Engineer: The target is a DUF4160 domain-containing protein from Rhodospirillales: MRNTPQPIGLGPHLTGLPGVIWLRRGGSDEPVVIAVTPSMRPEPNRMTTLMLEPLVMQISGGLYQDEFTKVSSWIMANRDLIDLVWEGEIKTLEEASSRVRKAPAPGWR

The starting nanobody, numbered sequentially like the target, is: QVQLVESGGGLVQAEGSLRLSCLVSGDLFALFASGWYRQAPGKQREFVARINGGGTTIYADSVRGRFTISKDNSKKTLYLQMGSLQPEDTAVYYCRLSSLKSYWGQGTQVTVSS

This is the structural model for those sequences.
């Protein structure tokens, strides 16, 4: 077994998204997932879980279509970061913050 | 149903090279991430390299710049090209296919002598 580290919460100032993206290390036998919440406050009924393979898809919760599109674009731009956290190579918010890219937006270029 | 068979391990001197192969049965190889992991005696299995369905690769810091993961979807084969090998790379190397659950190979021994 492993000590599962606390999830890394990436806020809007880091991601350019309106909510919080949660990354974590994966267990030994599960697919890669991320979570999205409206804020850092725990609101279990407002959490969306996305599976990233074979395609990005919502497996619980519910983002509206425009939100889902923005999160999906962010995932594509940050897939390496997500996988590095999942595999345990990145463990802290400080490490993740140095690599995170903002979602595609008019100022992103 | 999904079977993974590694090959290419062996004994090599430090600074040497090896290429590992993993043949994956089943139709889902191209769609899902696959990767290499290793386990030295008395240690936990550790991540080495991963390639996802879209071709994005990541590496453990300990192997970045020395190892290269790649795949050939038509041959359903995952590769690990290992260069600049050191005694610390000695381990059993496992391939993994990460679908809704993980499938693992039986492992291939790599031994790097000084």
């Amino acid at each position: 077994m492993r000590n599962t580290p606390q999830p890394i919460g990436l806020g809007p100032h880091l991601t350019g998204l309106p909510g919080v993206i949660w990354l974590r290390r994966g267990g030994s036998d599960e697919p890669v997932v991320i979570a999205v919440t409206p804020s850092m406050r725990p609101e279990p009924n407002r959490m969306t879980t996305l599976m990233l393979e074979p395609l990005v898809m919502q497996i619980s919760g519910g983002l509206y279509q425009d939100e889902f599109t923005k999160v999906s674009s962010w995932i594509m731009a940050n897939r390496d970061l997500i996988d590095l956290v999942w595999e345990g190579e990145i463990k802290t918010l400080e490490e993740a913050s140095s690599r995170v890219r903002k979602a595609p937006a008019p100022g992103w270029r | 149903q999904v079977q993974l068979v590694e090959s290419g391990g062996g004994l090599v001197q430090a600074e040497g090279s090896l290429r590992l192969s993993c043949l994956v049965s089943g139709d889902l190889f191209a769609l899902f991430a696959s990767g290499w992991y290793r386990q030295a005696p008395g240690k936990q299995r550790e991540f080495v390299a991963r390639i996802n369905g879209g071709g994005t690769t990541i590496y453990a810091d300990s192997v970045r710049g020395r190892f290269t993961i790649s795949k050939d979807n038509s041959k359903k084969t995952l590769y690990l090209q290992m260069g600049s090998l050191q005694p610390e790379d000695t381990a059993v190397y496992y391939c993994r296919l990460s679908s809704l659950k993980s499938y693992w190979g039986q492992g291939t021994q790599v031994t790097v002598s000084s």

Analyst: All structures and binding effects here are model predictions, not experimental findings.

Engineer: With p.Phe32Tyr, p.Ile58Asp, p.Leu100Asp and p.Ser102Lys, does the binder become less sticky?

Analyst: Yes, far less by prediction, with no reliable pose. Originally, binder Phe32 rests on target Glu53 and Pro54, Ile58 on target Asp80, Asp83 and Leu84, and Leu100 on target Met51, while binder Ser102 makes a backbone hydrogen bond to target Asp29. An aspartate at 58 may repel its acidic neighbours, but no substitution is isolated.

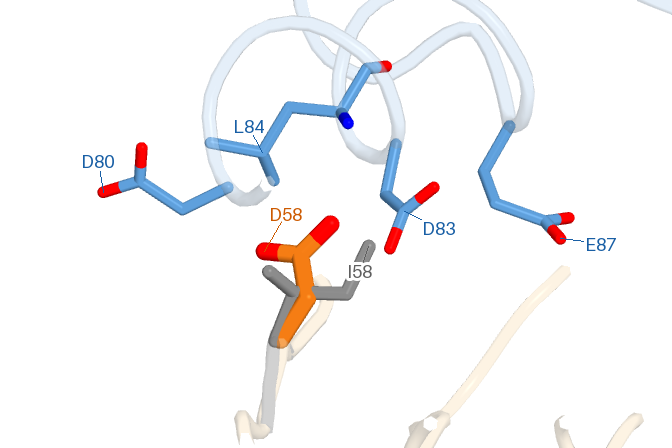
Binder p.Ile58Asp overlaid on the earlier pose near target Asp80, Asp83 and Leu84, with the old side chain gray, the new orange and target residues blue. Throughout, dashed lines are the polar contacts of just the one model drawn; the description keeps to bonds found in a majority of the models.

Engineer: Is the effect of p.Leu31Pro, p.Tyr59Phe, p.Leu100Met and p.Lys101Ser on affinity positive, negative or null?

Analyst: Negative, in the model. Binder positions 31, 59 and 101 only graze the target before and after, and Met100 still meets target Met51. Binder Ser102 loses its backbone bond to target Asp29, which may explain the decline.

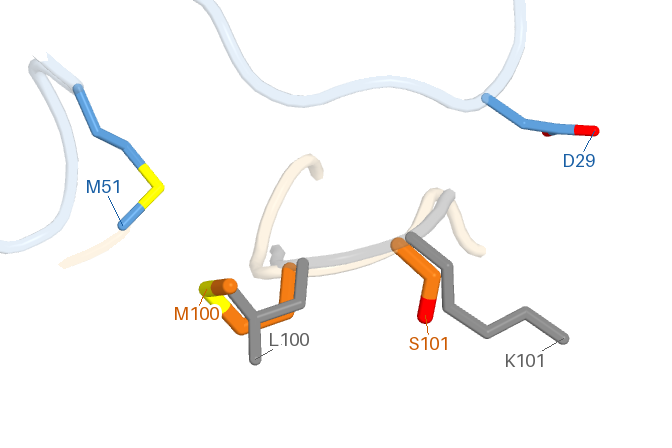
Binder p.Leu100Met and p.Lys101Ser with target Asp29 and Met51.

Engineer: Do p.Phe32Tyr, p.Ile58Lys, p.Arg96Ser and p.Leu100Trp leave binding better or worse than the running best?

Analyst: Much worse, as predicted, and the pose is uncertain. In CDR3, binder Arg96 normally hydrogen-bonds to the backbone of target Ser28 and forms a salt bridge with target Glu87. Serine cannot supply that charge, though three packing residues also change.

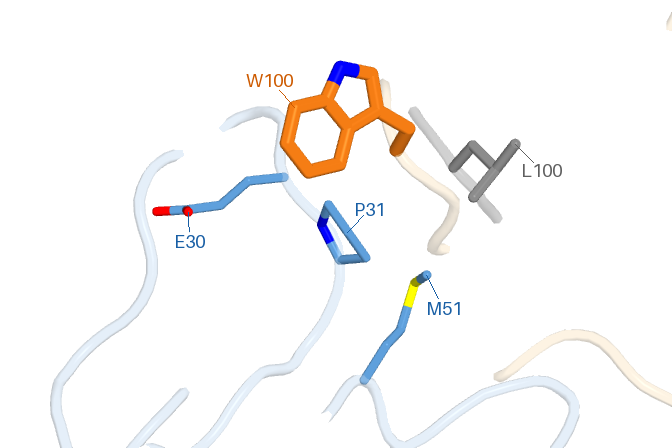
Binder p.Leu100Trp overlaid on the earlier pose near target Pro31 and Met51.

Engineer: Should I prioritize p.Ile58Asn?

Analyst: No, predicted binding falls sharply. Isoleucine in the binder's CDR2 covers Asp80, Asp83 and Leu84 on a target helix, whereas asparagine keeps only Leu84. I infer that this spot needs nonpolar bulk despite the surrounding acids.

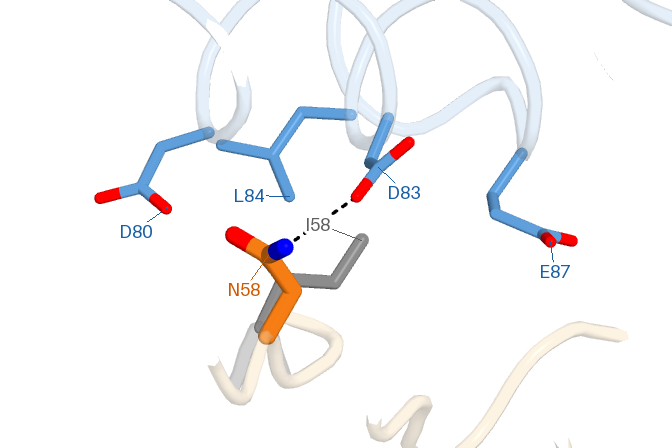
Binder p.Ile58Asn with target Asp80, Asp83 and Leu84.

Engineer: Do p.Arg50Gln, p.Tyr59Glu, p.Leu100Lys and p.Ser102His make the binder less sticky?

Analyst: Yes, the model expects a large loss and finds no convincing pose. Binder Arg50 forms salt bridges with target Asp83 and Glu87, which neutral glutamine cannot, and Glu59 adds negative charge to the binder. Both are plausible causes, untested separately.

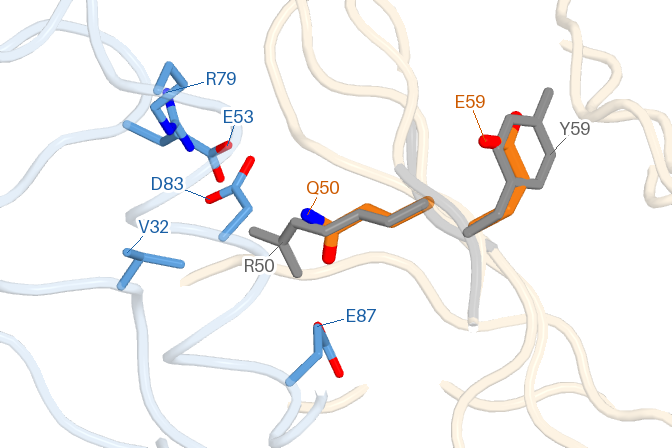
Binder p.Arg50Gln and p.Tyr59Glu overlaid on the earlier pose near target Arg79, Asp83 and Glu87.

Engineer: What effect does p.Leu100Phe have on affinity?

Analyst: Essentially null, by prediction. Both hydrophobic side chains lie against Met51 on a target strand, so the ring seems simply to take over leucine's job. The starting design remains the running best.

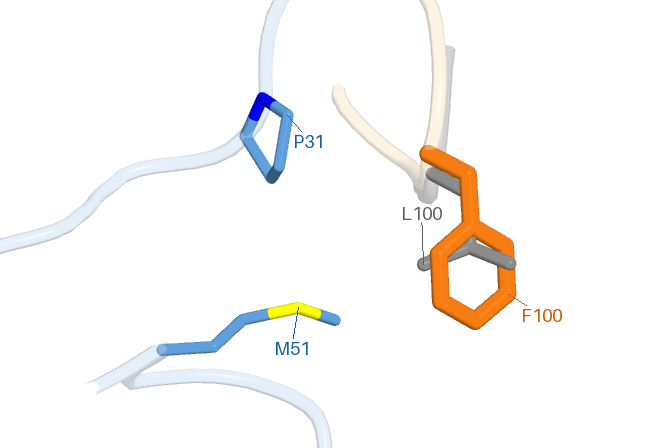
Binder p.Leu100Phe with target Pro31 and Met51.

Engineer: Tell me whether p.Arg96His binds better or worse.

Analyst: Far worse, in the model. Histidine keeps the bond to target Ser28 but loses the salt bridge to target Glu87. Binder Ser102 trades its backbone bond for other contacts with target Asp29, and binder Trp104 meets target Ser28. These apparently cannot replace arginine's reach and charge.

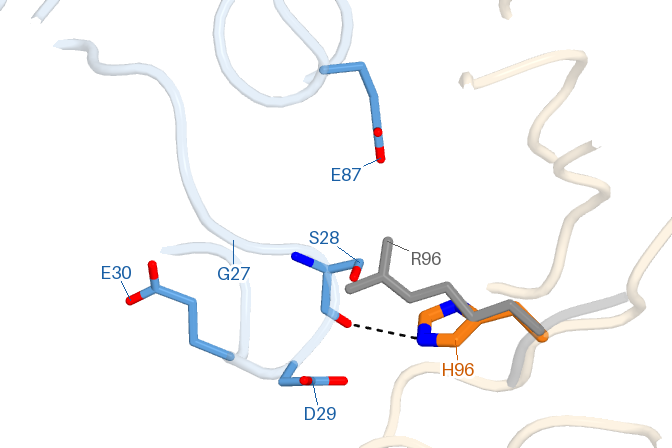
Binder p.Arg96His with target Ser28, Asp29 and Glu87.

Engineer: Should I prioritize a variant with p.Asn52Arg, p.Arg96Phe, p.Leu100Trp and p.Lys101Arg?

Analyst: No, computed binding drops steeply, leaving no dependable pose. Binder Asn52 lies against target Arg79, so arginine there could bring like charges together. Removing binder Arg96 is also suspect, given the histidine result.

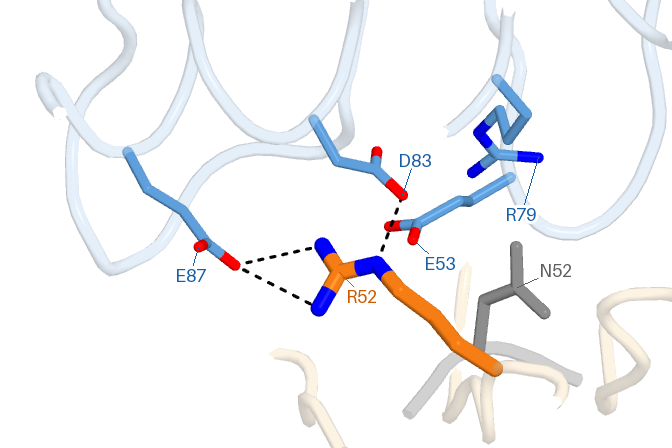
Binder p.Asn52Arg with target Glu53, Arg79 and Asp83.

Engineer: With p.Thr56Val, is the binder less sticky?

Analyst: No, it is predicted to be about equally sticky. Threonine in CDR2 rests on target Asp80, while valine, similar in shape but lacking the hydroxyl, only brushes it. That contact seems to contribute little.

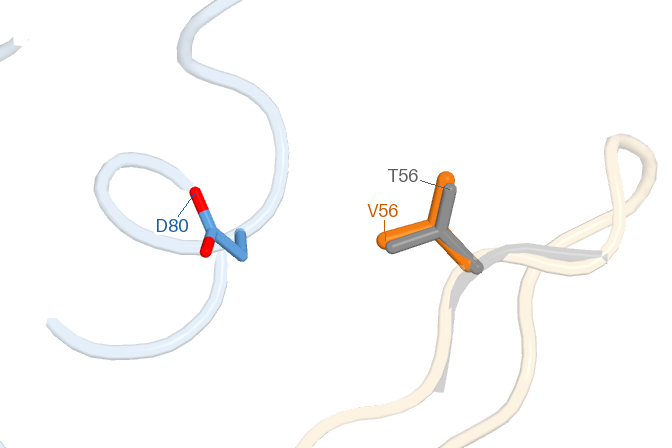
Binder p.Thr56Val with target Asp80.

Engineer: Is the effect of p.Ala33Ser positive, negative or null?

Analyst: Positive, by prediction, making this the running best. Alanine in CDR1 hardly reaches target Glu53, whereas serine hydrogen-bonds to it through both side chain and backbone. A small hydroxyl probably suits the carboxylate without crowding it.

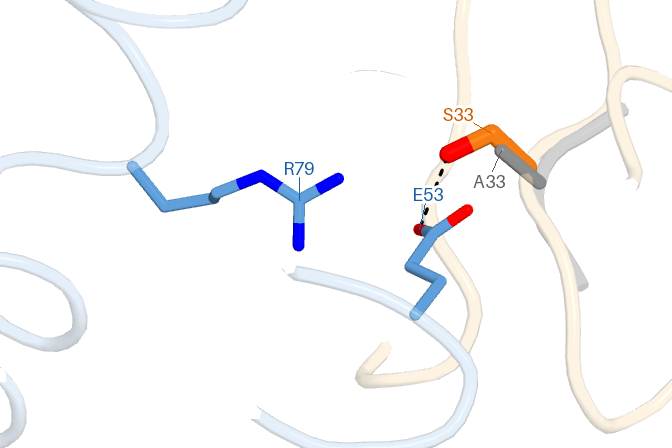
Binder p.Ala33Ser with target Glu53 and Arg79.

Engineer: Does adding p.Lys101Arg leave binding better or worse?

Analyst: Neither; modelled binding looks about equal, so lysine stays. Both side chains are positive, and both only skim target Asp29.

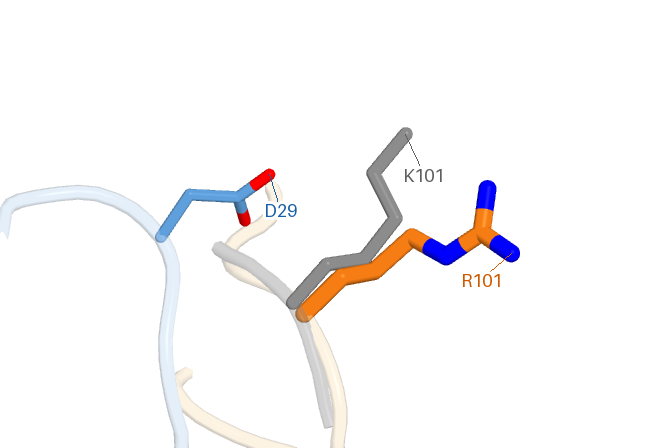
Binder p.Lys101Arg with target Asp29.

Engineer: Should I prioritize p.Ser99Phe, p.Leu100His, p.Lys101Thr and p.Ser102Val together?

Analyst: No, expected binding falls. Binder Phe99 and His100 settle on target Pro54, giving up position 100's contact with target Met51. Binder Val102 swaps hydrogen bonds to target Ser28 and Asp29 for packing on that loop. New hydrogen bonds form elsewhere, but binder Phe32 loses its packing and Ser33 its backbone bond, so the rearranged CDR3 may displace CDR1.

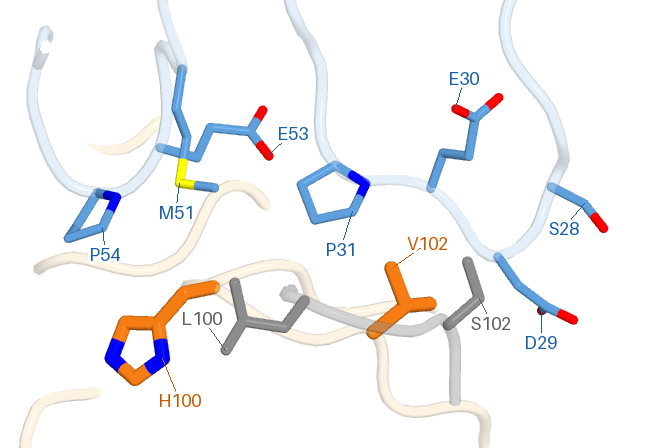
Binder p.Ser102Val and p.Leu100His with target Ser28, Asp29, Met51 and Pro54.

Engineer: Does p.Ser33Asn make the binder less sticky?

Analyst: Yes, much less in the prediction. Asparagine still hydrogen-bonds to target Glu53 and presses against it, but the backbone bond goes, and binder Phe32 leaves target Glu53 and Pro54. The larger side chain probably pushes its neighbour away.

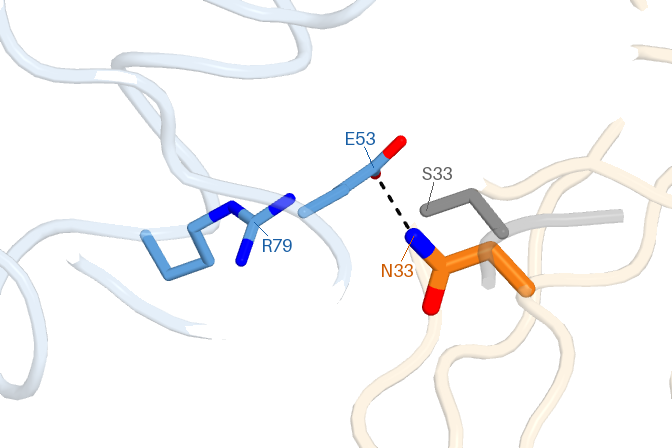
Binder p.Ser33Asn with target Glu53 and Arg79.

Engineer: How do p.Ser33Arg, p.Ser98Glu, p.Leu100Ala and p.Ser102Gly affect affinity?

Analyst: Very negatively, by prediction, with no trustworthy pose. Arginine may overfill binder position 33, binder Glu98 may repel target Glu53, and alanine offers less surface to target Met51. Their effects cannot be separated.

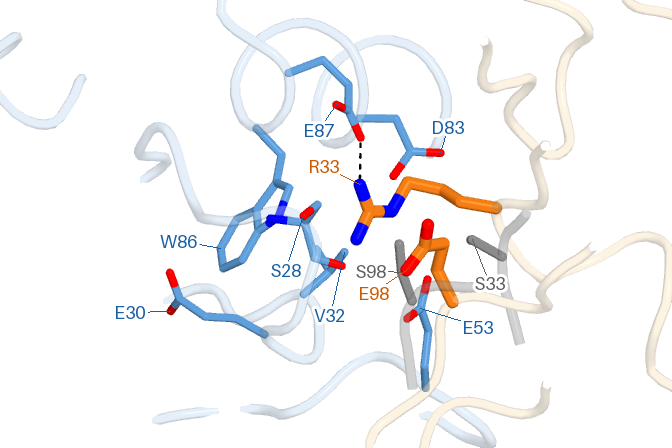
Binder p.Ser33Arg and p.Ser98Glu with target Glu53, Asp83 and Glu87.

Engineer: Tell me whether p.Leu31Tyr, p.Phe32Leu, p.Ser33Ala and p.Thr56Asp bind better or worse.

Analyst: Far worse, as modelled. Binder Ala33 forfeits the bonds to target Glu53, Leu32 keeps only target Pro54, and Tyr31 barely reaches the target. Binder Asp56 drifts from target Asp80, perhaps repelled, and Ser102 loses its backbone bond to target Asp29. The salt bridge from binder Arg96 to target Glu87, missing in the running best, returns without rescuing the variant.

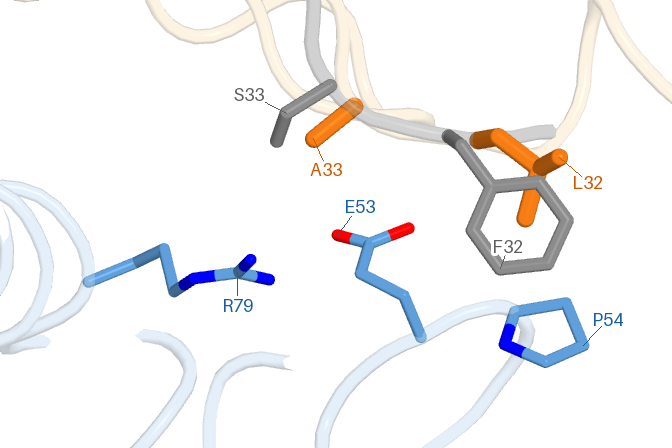
Binder p.Phe32Leu and p.Ser33Ala with target Glu53 and Pro54.

Engineer: Should I prioritize p.Thr56Ser?

Analyst: There is no particular reason to; predicted binding is about unchanged, and threonine stays. Serine makes no lasting contact with target Asp80, again suggesting that threonine's packing is dispensable.

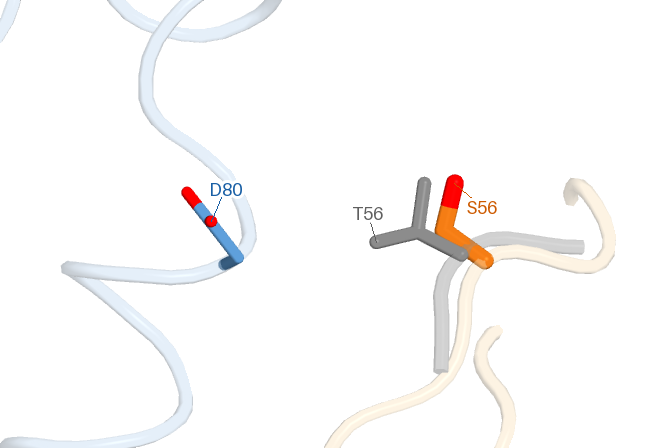
Binder p.Thr56Ser with target Asp80.

Engineer: With p.Gly53Ala, p.Gly54Ala, p.Thr56Ser and p.Leu100Phe, does the binder become less sticky?

Analyst: No, it is predicted to be stickier and becomes the running best. Binder Ser56 now hydrogen-bonds to target Asp80, and binder Phe100 spans target Met51 and Pro54. Binder Arg96 regains target Glu87, packs against Ser28 and bonds to the backbone of Gly27. The alanines add no real contact, though they may stiffen CDR2. The other two substitutions are each neutral alone, so credit stays with the combination.

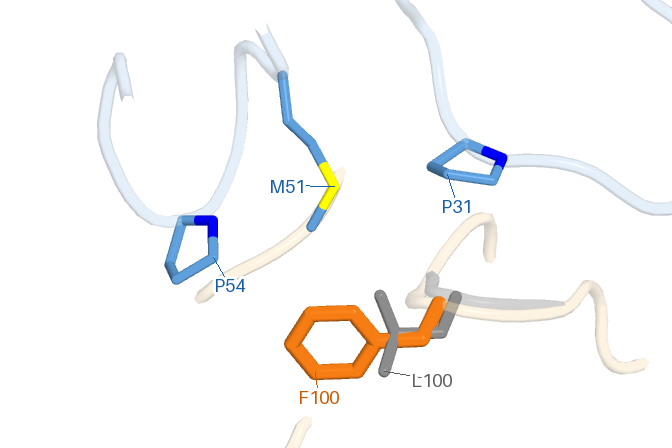
Binder p.Leu100Phe with target Pro31, Met51 and Pro54.

Engineer: Is the effect of p.Ser33His on that design positive, negative or null?

Analyst: Negative, by prediction. Histidine keeps a hydrogen bond to target Glu53, but loses the backbone bond and another that serine now makes to target Arg79. Binder Phe32 again loses its packing, and binder Arg50 its packing on target Glu87. A new bond from binder Trp104 to target Asp29 does not compensate. As with asparagine, I suspect crowding.

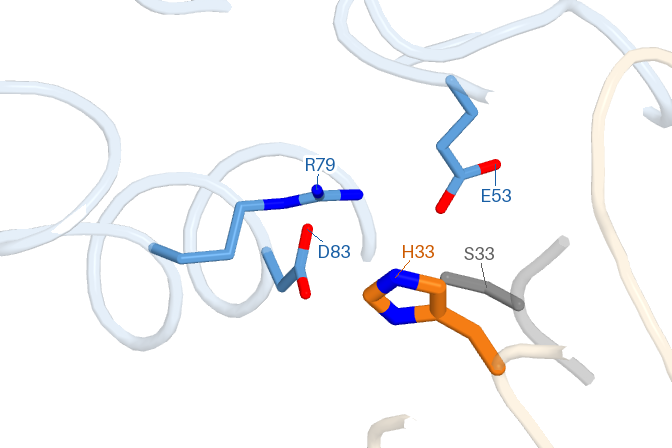
Binder p.Ser33His with target Glu53, Arg79 and Asp83.

Engineer: Which design is best overall?

Analyst: The one carrying p.Ala33Ser, p.Gly53Ala, p.Gly54Ala, p.Thr56Ser and p.Leu100Phe. It is predicted to bind far better than the start, with a confidently modelled interface.

Its sequence is: QVQLVESGGGLVQAEGSLRLSCLVSGDLFALFSSGWYRQAPGKQREFVARINAAGSTIYADSVRGRFTISKDNSKKTLYLQMGSLQPEDTAVYYCRLSSFKSYWGQGTQVTVSS

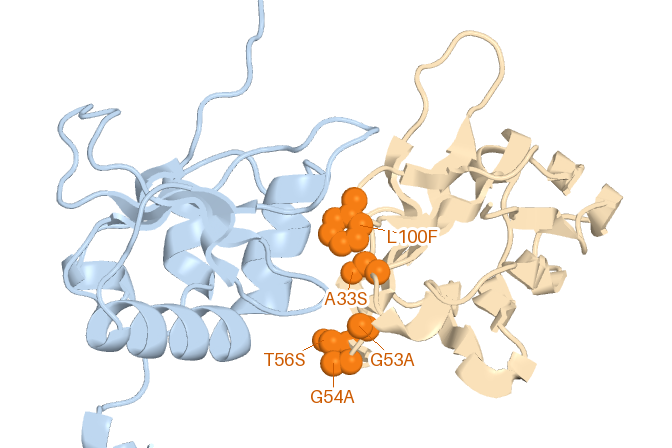
The final complex, with the target pale blue, the binder pale orange and side chains that differ from the start as orange spheres.

Engineer: What does this target want from a binder?

Analyst: The predictions favor positive charge facing its acidic helix: binder Arg50 for target Asp83 and Glu87, and binder Arg96 for Glu87 and the backbone around target Ser28. They favor hydrophobic packing from binder Ile58 on that helix, Phe32 on target Glu53 and Pro54, and leucine or phenylalanine at 100 on target Met51. Small serines suit binder position 33, facing target Glu53 and Arg79, and 102, facing target Ser28 and Asp29. Binder framework residues Tyr37, Phe47 and Asp61, never varied, hold target Glu87 and Glu89.

Binder position 56 tolerates threonine, valine or serine, and 101 either lysine or arginine. The predictions argue against enlarging binder Ser33, making position 58 polar or replacing Arg96. More tentatively, since the evidence comes from combined substitutions, they disfavor losing Arg50 or adding acids beside the target's own.